Designing a minibinder against rodent protein S100

Target, protein S100 from Rodentia: MPTLEEHFVGIINIFHQHSAHVGDFDTLFKSELKKLITRELANTIKNSQDPATIDRIFQDLDDNQDGQVDFREFLLLVASVLETTHKNLHRE

Starting binder: SMSFGEVLRLFAEAIREQMAGSESPELRELAERFASALDRFADAYDRWESAGSEGERRRAQEEMKRLLREMVRIFAEIIKAVQRLAQ

All structures and binding effects described here are computed, not measured.

Design 1. The starting binder receives Gln18Leu, Phe34Gln, Leu68Phe and Met71Val. The set is predicted to be strongly deleterious, and no reliable complex is modelled. Originally, Gln18 meets target Leu4 and Phe8, Phe34 lies against target Phe74, Leu75 and Val78, and Leu68 and Met71 share target Phe71. Putting a polar glutamine on that greasy surface may be costly, but no mutation is tested alone.

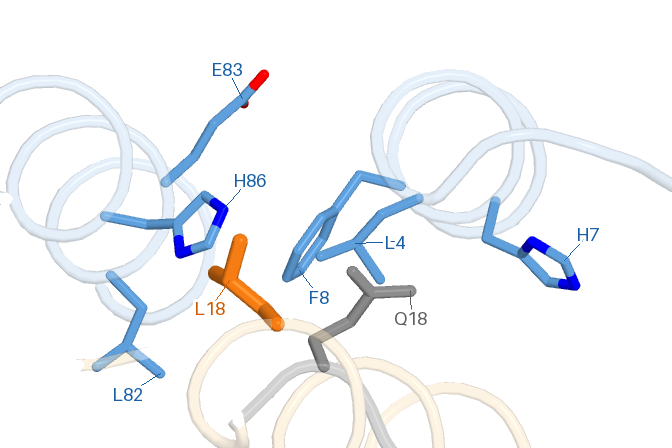
Gln18Leu near target Leu4, Phe8 and His86, with the old side chain gray, the new one orange and target residues blue. In every panel, a dashed line is a polar contact in that particular model; the text goes by what most predictions agree on, which may be fewer bonds.

Design 2. Val72Ala and Ala76Leu, both in the binder's third helix, are predicted to be highly deleterious. Val72 nestles among target Leu36, Ile37, Glu40 and Phe74, while Ala76 only grazes target Glu40, Leu41 and Thr44. Alanine might leave a cavity and leucine might crowd its neighbors, though the variant yields no dependable structure to check.

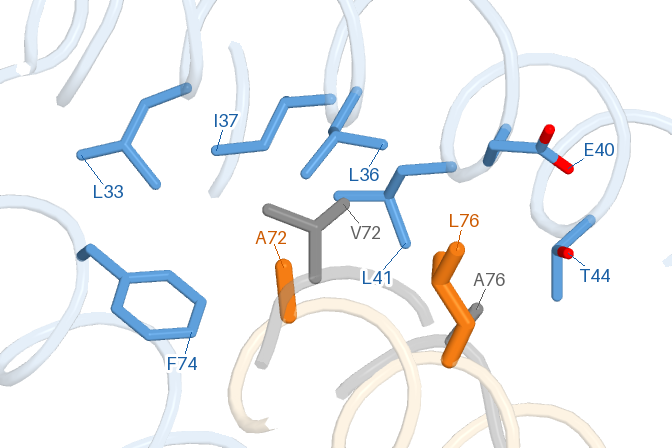
Val72Ala and Ala76Leu beside target Leu36, Ile37, Glu40 and Thr44.

Design 3. Combining Phe34Ile, Phe41Tyr, Val72Ala and Ala76Asn is predicted to be severely deleterious. With no credible binding mode, only the old contacts offer clues. Isoleucine removes a ring from beside target Phe74, and tyrosine brings a hydroxyl to where Phe41 meets target Phe25 and Phe71. Val72Ala, shared with design 2, is a suspect but remains unproven.

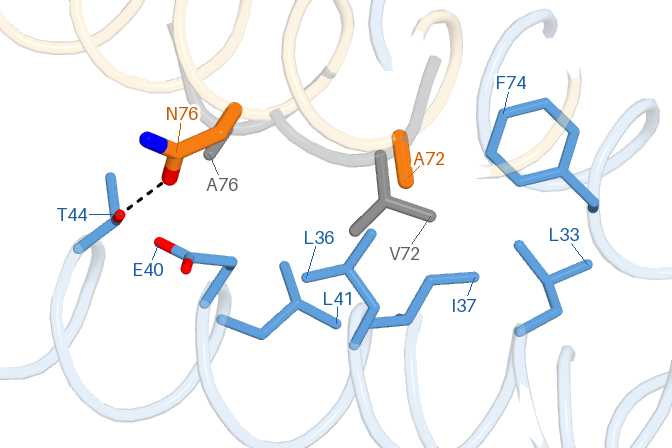
Val72Ala and Ala76Asn near target Ile37, Glu40, Leu41 and Phe74.

Design 4. A strongly deleterious effect is predicted for Phe41Lys with Ile79Phe, and the binder's placement becomes uncertain. Lysine would put a charge against target Phe25 and Phe71, where burying it is probably expensive. Phenylalanine may also be too bulky for the space Ile79 fills by target Thr44 and Val81. The starting binder remains the running best.

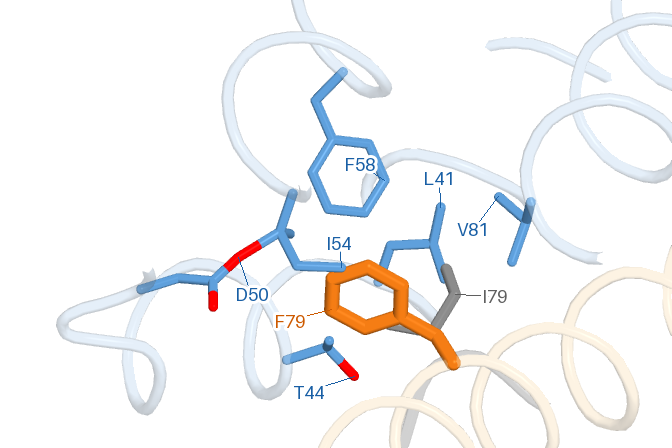
Ile79Phe, laid onto the earlier design's pose, near target Leu41, Thr44 and Val81.

Design 5. Phe4Tyr, Ala14Gly, Ile15Leu and Gln18Leu, all in the binder's first helix, are together predicted to be beneficial. Tyr4 trades target Phe15 and Val22 for Phe25 and a hydrogen bond to Asp26. Gly14, like alanine, makes little contact, and Leu15 shifts from target Leu82 to Phe8 and Ala79. Leu18 keeps target Leu4, exchanges Phe8 for Leu82, Glu83 and His86, and forms a backbone hydrogen bond with that histidine. This broader coverage may explain the gain, and it suggests that Gln18Leu was not by itself the trouble in design 1. All four mutations enter the running best.

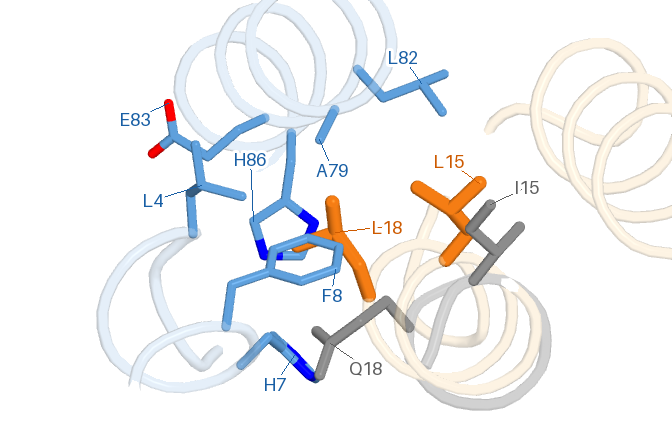
Gln18Leu and Ile15Leu among target Leu4, Phe8, Ala79, Leu82 and His86.

Design 6. The pair Phe34Trp and Val72Tyr is predicted to be deleterious. Both larger rings keep their predecessors' partners: target Phe74, Leu75 and Val78 for Trp34, and target Leu36, Ile37, Glu40 and Phe74 for Tyr72. Elsewhere, binder Arg69 gains a salt bridge to target Glu32, but binder Gln83 loses its hydrogen bond to target Ser48. The extra bulk reaches nothing new and may disturb the fit.

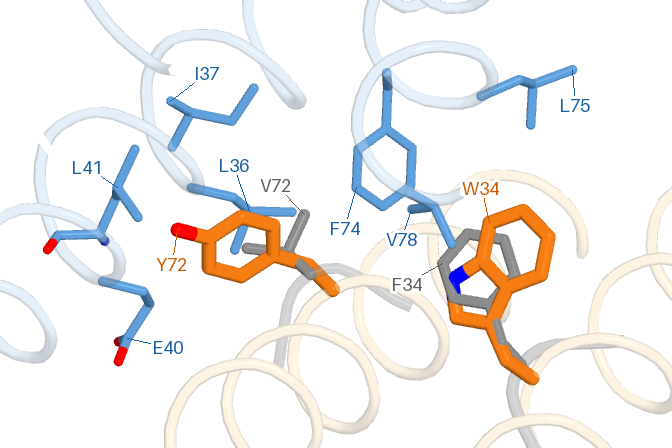
Val72Tyr and Phe34Trp with target Leu36, Ile37, Phe74, Leu75 and Val78.

Design 7. Leu8Pro with Gln83Met is predicted to have a deleterious effect. Pro8 keeps target Phe15 but loses the Phe71 contact that leucine made, and proline tends to distort helices. Met83 stays against target Ser48 and Asp50 but lacks glutamine's hydrogen bonds to the former and to the latter's backbone. Either loss could matter.

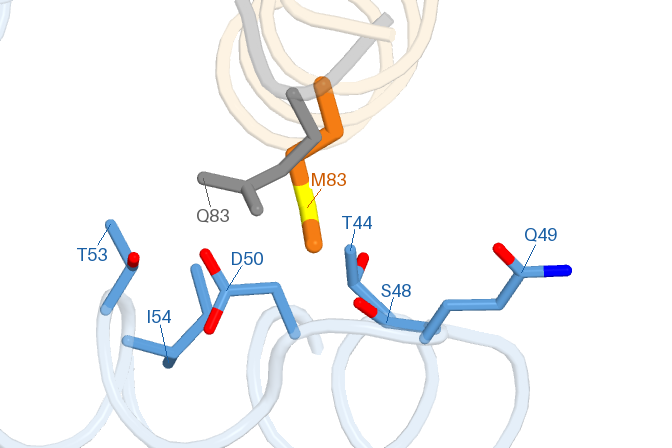
Gln83Met near target Ser48, Gln49 and Asp50.

Design 8. For Lys65Arg and Val82Ala, the prediction is a beneficial effect. Arg65 retains lysine's contact with target Phe29 and adds a salt bridge to target Glu32, while Ala82 touches target Thr85 as valine did. Arginine's longer reach toward the acid is a plausible source of the gain, although it is not isolated. Both mutations join the running best.

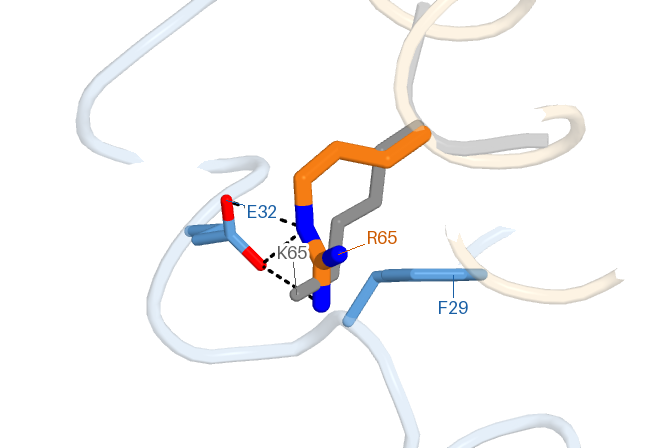
Lys65Arg beside target Phe29 and Glu32.

Design 9. Glu17Met and Ile79Leu are predicted to be neutral. Met17 gives up glutamate's contact with target His7 and finds no lasting partner. Leu79 keeps target Leu41 and swaps Thr44 and Ile57 for Val81, a fair exchange between similar hydrophobic side chains, it seems. Neither mutation is kept.

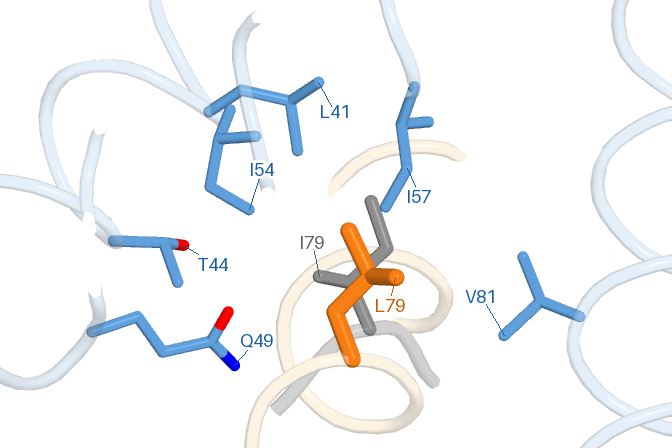
Ile79Leu among target Leu41, Thr44, Ile57 and Val81.

Design 10. A neutral result is predicted for Leu10Tyr with Leu27Ile. Tyr10 rests on target Ile11 and Ile14, and Ile27 on target Thr85, just as the two leucines did. These positions appear to tolerate another hydrophobic shape without profiting from it, and the running best is unchanged.

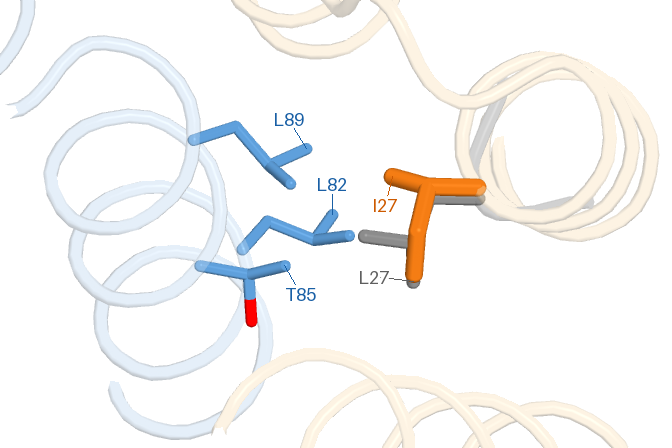
Leu27Ile near target Leu82, Thr85 and Leu89.

Design 11. Introducing Met19Ser and Val72Phe is predicted to be very deleterious, leaving no trustworthy model of the complex. Serine is probably too short and polar to replace methionine against target Leu82 and His86. Phenylalanine may overfill valine's site by target Ile37 and Phe74, yet the similar tyrosine still allowed a modelled complex in design 6, so size alone is a doubtful explanation.

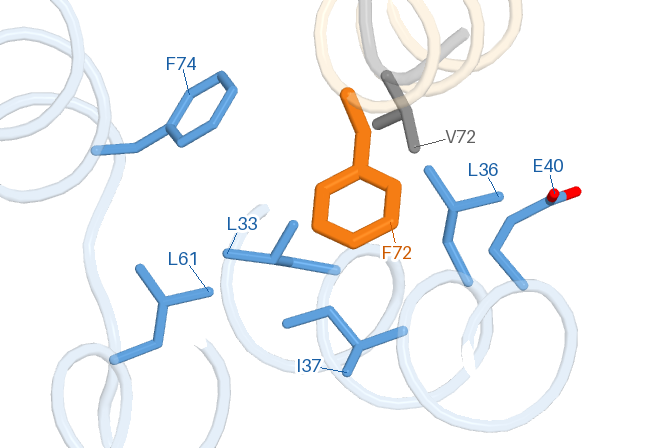
Val72Phe beside target Leu36, Ile37, Glu40 and Phe74.

Design 12. Ser22Val, in a binder loop, and Ala31Val, in the second helix, are predicted to be beneficial. Serine only brushed target His86, Leu89 and His90, whereas valine settles against Leu89. Val31 reaches target Leu82, where alanine had no consistent partner. Modestly larger hydrophobic groups seem to fill spare room along the target's last helix, outweighing a few contacts lost elsewhere. The running best takes both.

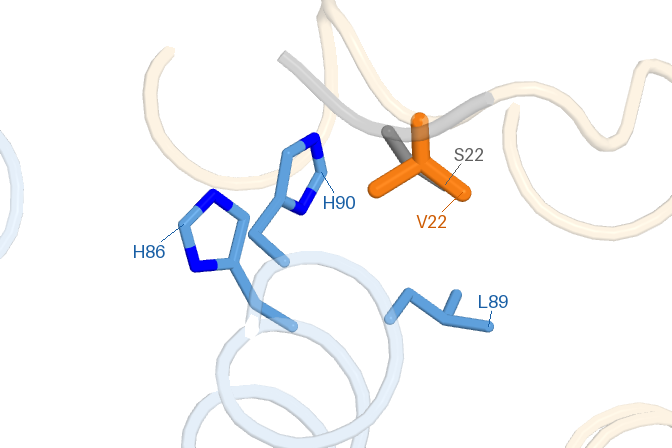
Ser22Val near target His86, Leu89 and His90.

Design 13. With Trp48Val and Ala82Tyr, the effect is predicted to be strongly deleterious. Val48 keeps target Phe25 but loses tryptophan's contact with Leu28, and binder Tyr4 and Gln61 also let go of this patch. Tyr82 adds target Thr84 and a hydrogen bond to Asn88 to alanine's Thr85 contact. Those additions may not repay the loss of the large ring, or the tyrosine may itself fit poorly.

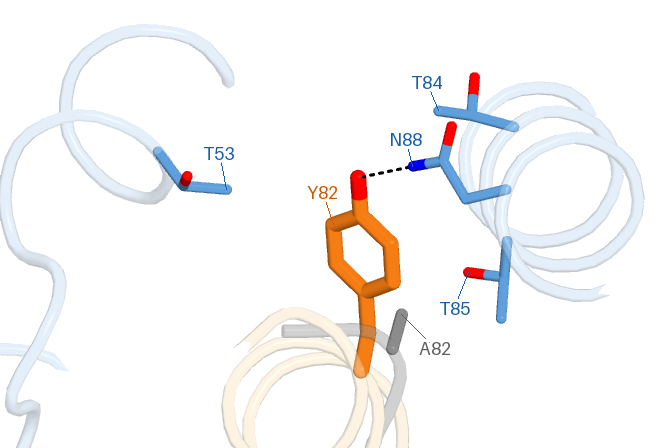
Ala82Tyr beside target Thr84, Thr85 and Asn88.

Design 14. Ser3Met plus Gln83Asn is predicted to be deleterious. Met3 reaches target His18, where serine had no stable contact, and Asn83 sits closer to target Asp50 and Thr53 than glutamine does in the running best. Binder Ile79 does lose target Leu41, but the contacts do not clearly explain the decline.

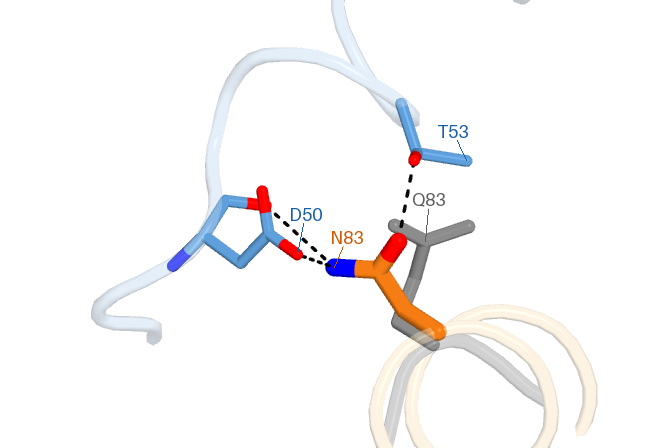
Gln83Asn next to target Asp50 and Thr53.

Design 15. The prediction for Tyr4Leu, Leu18Lys, Met19Tyr and Leu38Ile is severely deleterious. Leu4 keeps target Phe15 and Phe25 but drops His18, Ser19 and Val22, which tyrosine covers in the running best. Lys18 gains target Leu4 and a salt bridge to Glu83 while losing Phe8 and Leu82. Tyr19 keeps target Leu82, adds Thr85 and His86, and hydrogen-bonds to the target backbone. Ile38 loses target Leu75. The new polar bonds apparently cannot offset the lost packing.

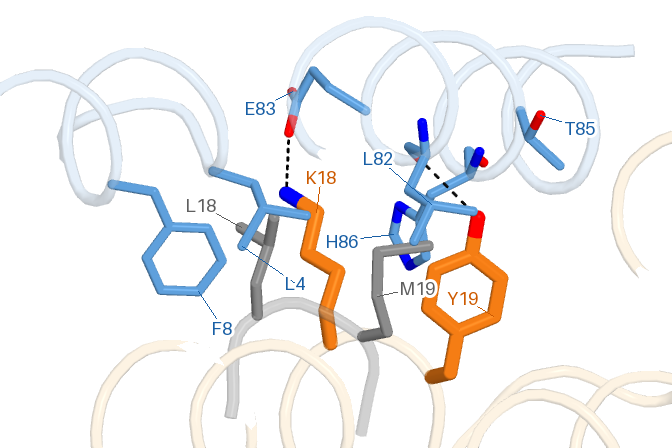
Leu18Lys and Met19Tyr among target Phe8, Leu82, Glu83 and His86.

Design 16. Leu15Glu, Glu17Val, Val22Phe and Leu38Val are predicted to be highly deleterious as a group. Glu15 places a charge where leucine met target Phe8, and Val17 forfeits a hydrogen bond to target His7. Phe22 moves from target Leu89 to His86, and Val38 scarcely reaches target Leu75. As in design 15, a side chain that branches near the backbone weakens the contact Leu38 made, though the blame cannot be divided.

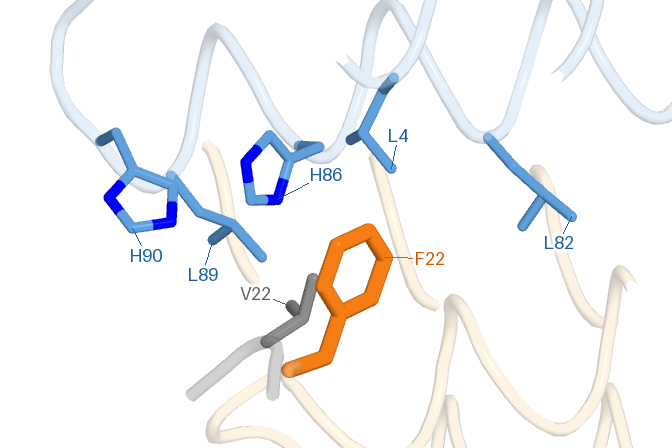
Val22Phe near target His86, Leu89 and His90.

The overall best is design 12, which is predicted to bind far better than the start. It carries Phe4Tyr, Ala14Gly, Ile15Leu, Gln18Leu, Ser22Val, Ala31Val, Lys65Arg and Val82Ala.

Final binder: SMSYGEVLRLFAEGLRELMAGVESPELRELVERFASALDRFADAYDRWESAGSEGERRRAQEEMRRLLREMVRIFAEIIKAAQRLAQ

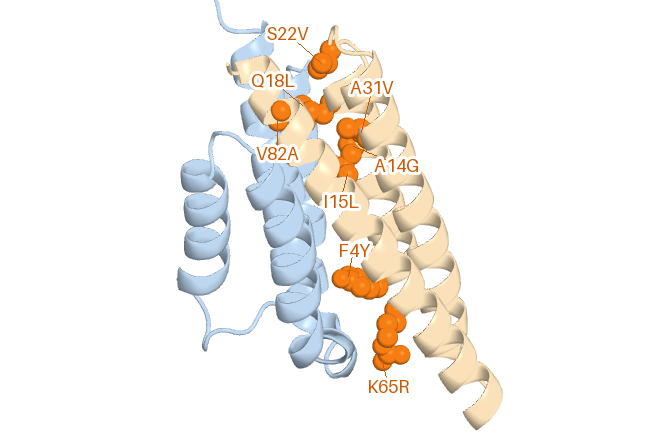
The final complex, with the target pale blue, the binder pale orange and side chains that differ from the start as orange spheres.

The predictions favor a broad hydrophobic face with closely matched side-chain sizes. Binder Phe11, Phe34, Leu38 and Phe75 cover the target helix running from Phe74 to Val81. Aromatics at binder positions 4, 41 and 48 gather around target Phe25, while binder Leu8 and Leu68 meet target Phe71. Valine suits binder position 72, against target Leu36, Ile37 and Phe74, since every design with a smaller or larger residue there fares worse.

Gains come with aliphatic side chains at binder positions 15, 18, 22 and 31, facing target Phe8, Leu82 and Leu89, and with arginine at binder position 65, facing target Glu32. Because mutations always come in groups, each individual preference is an inference. The predictions argue against charges on the hydrophobic patches, proline in the first helix, shrinking the large anchors, and trading nonpolar packing for extra polar bonds.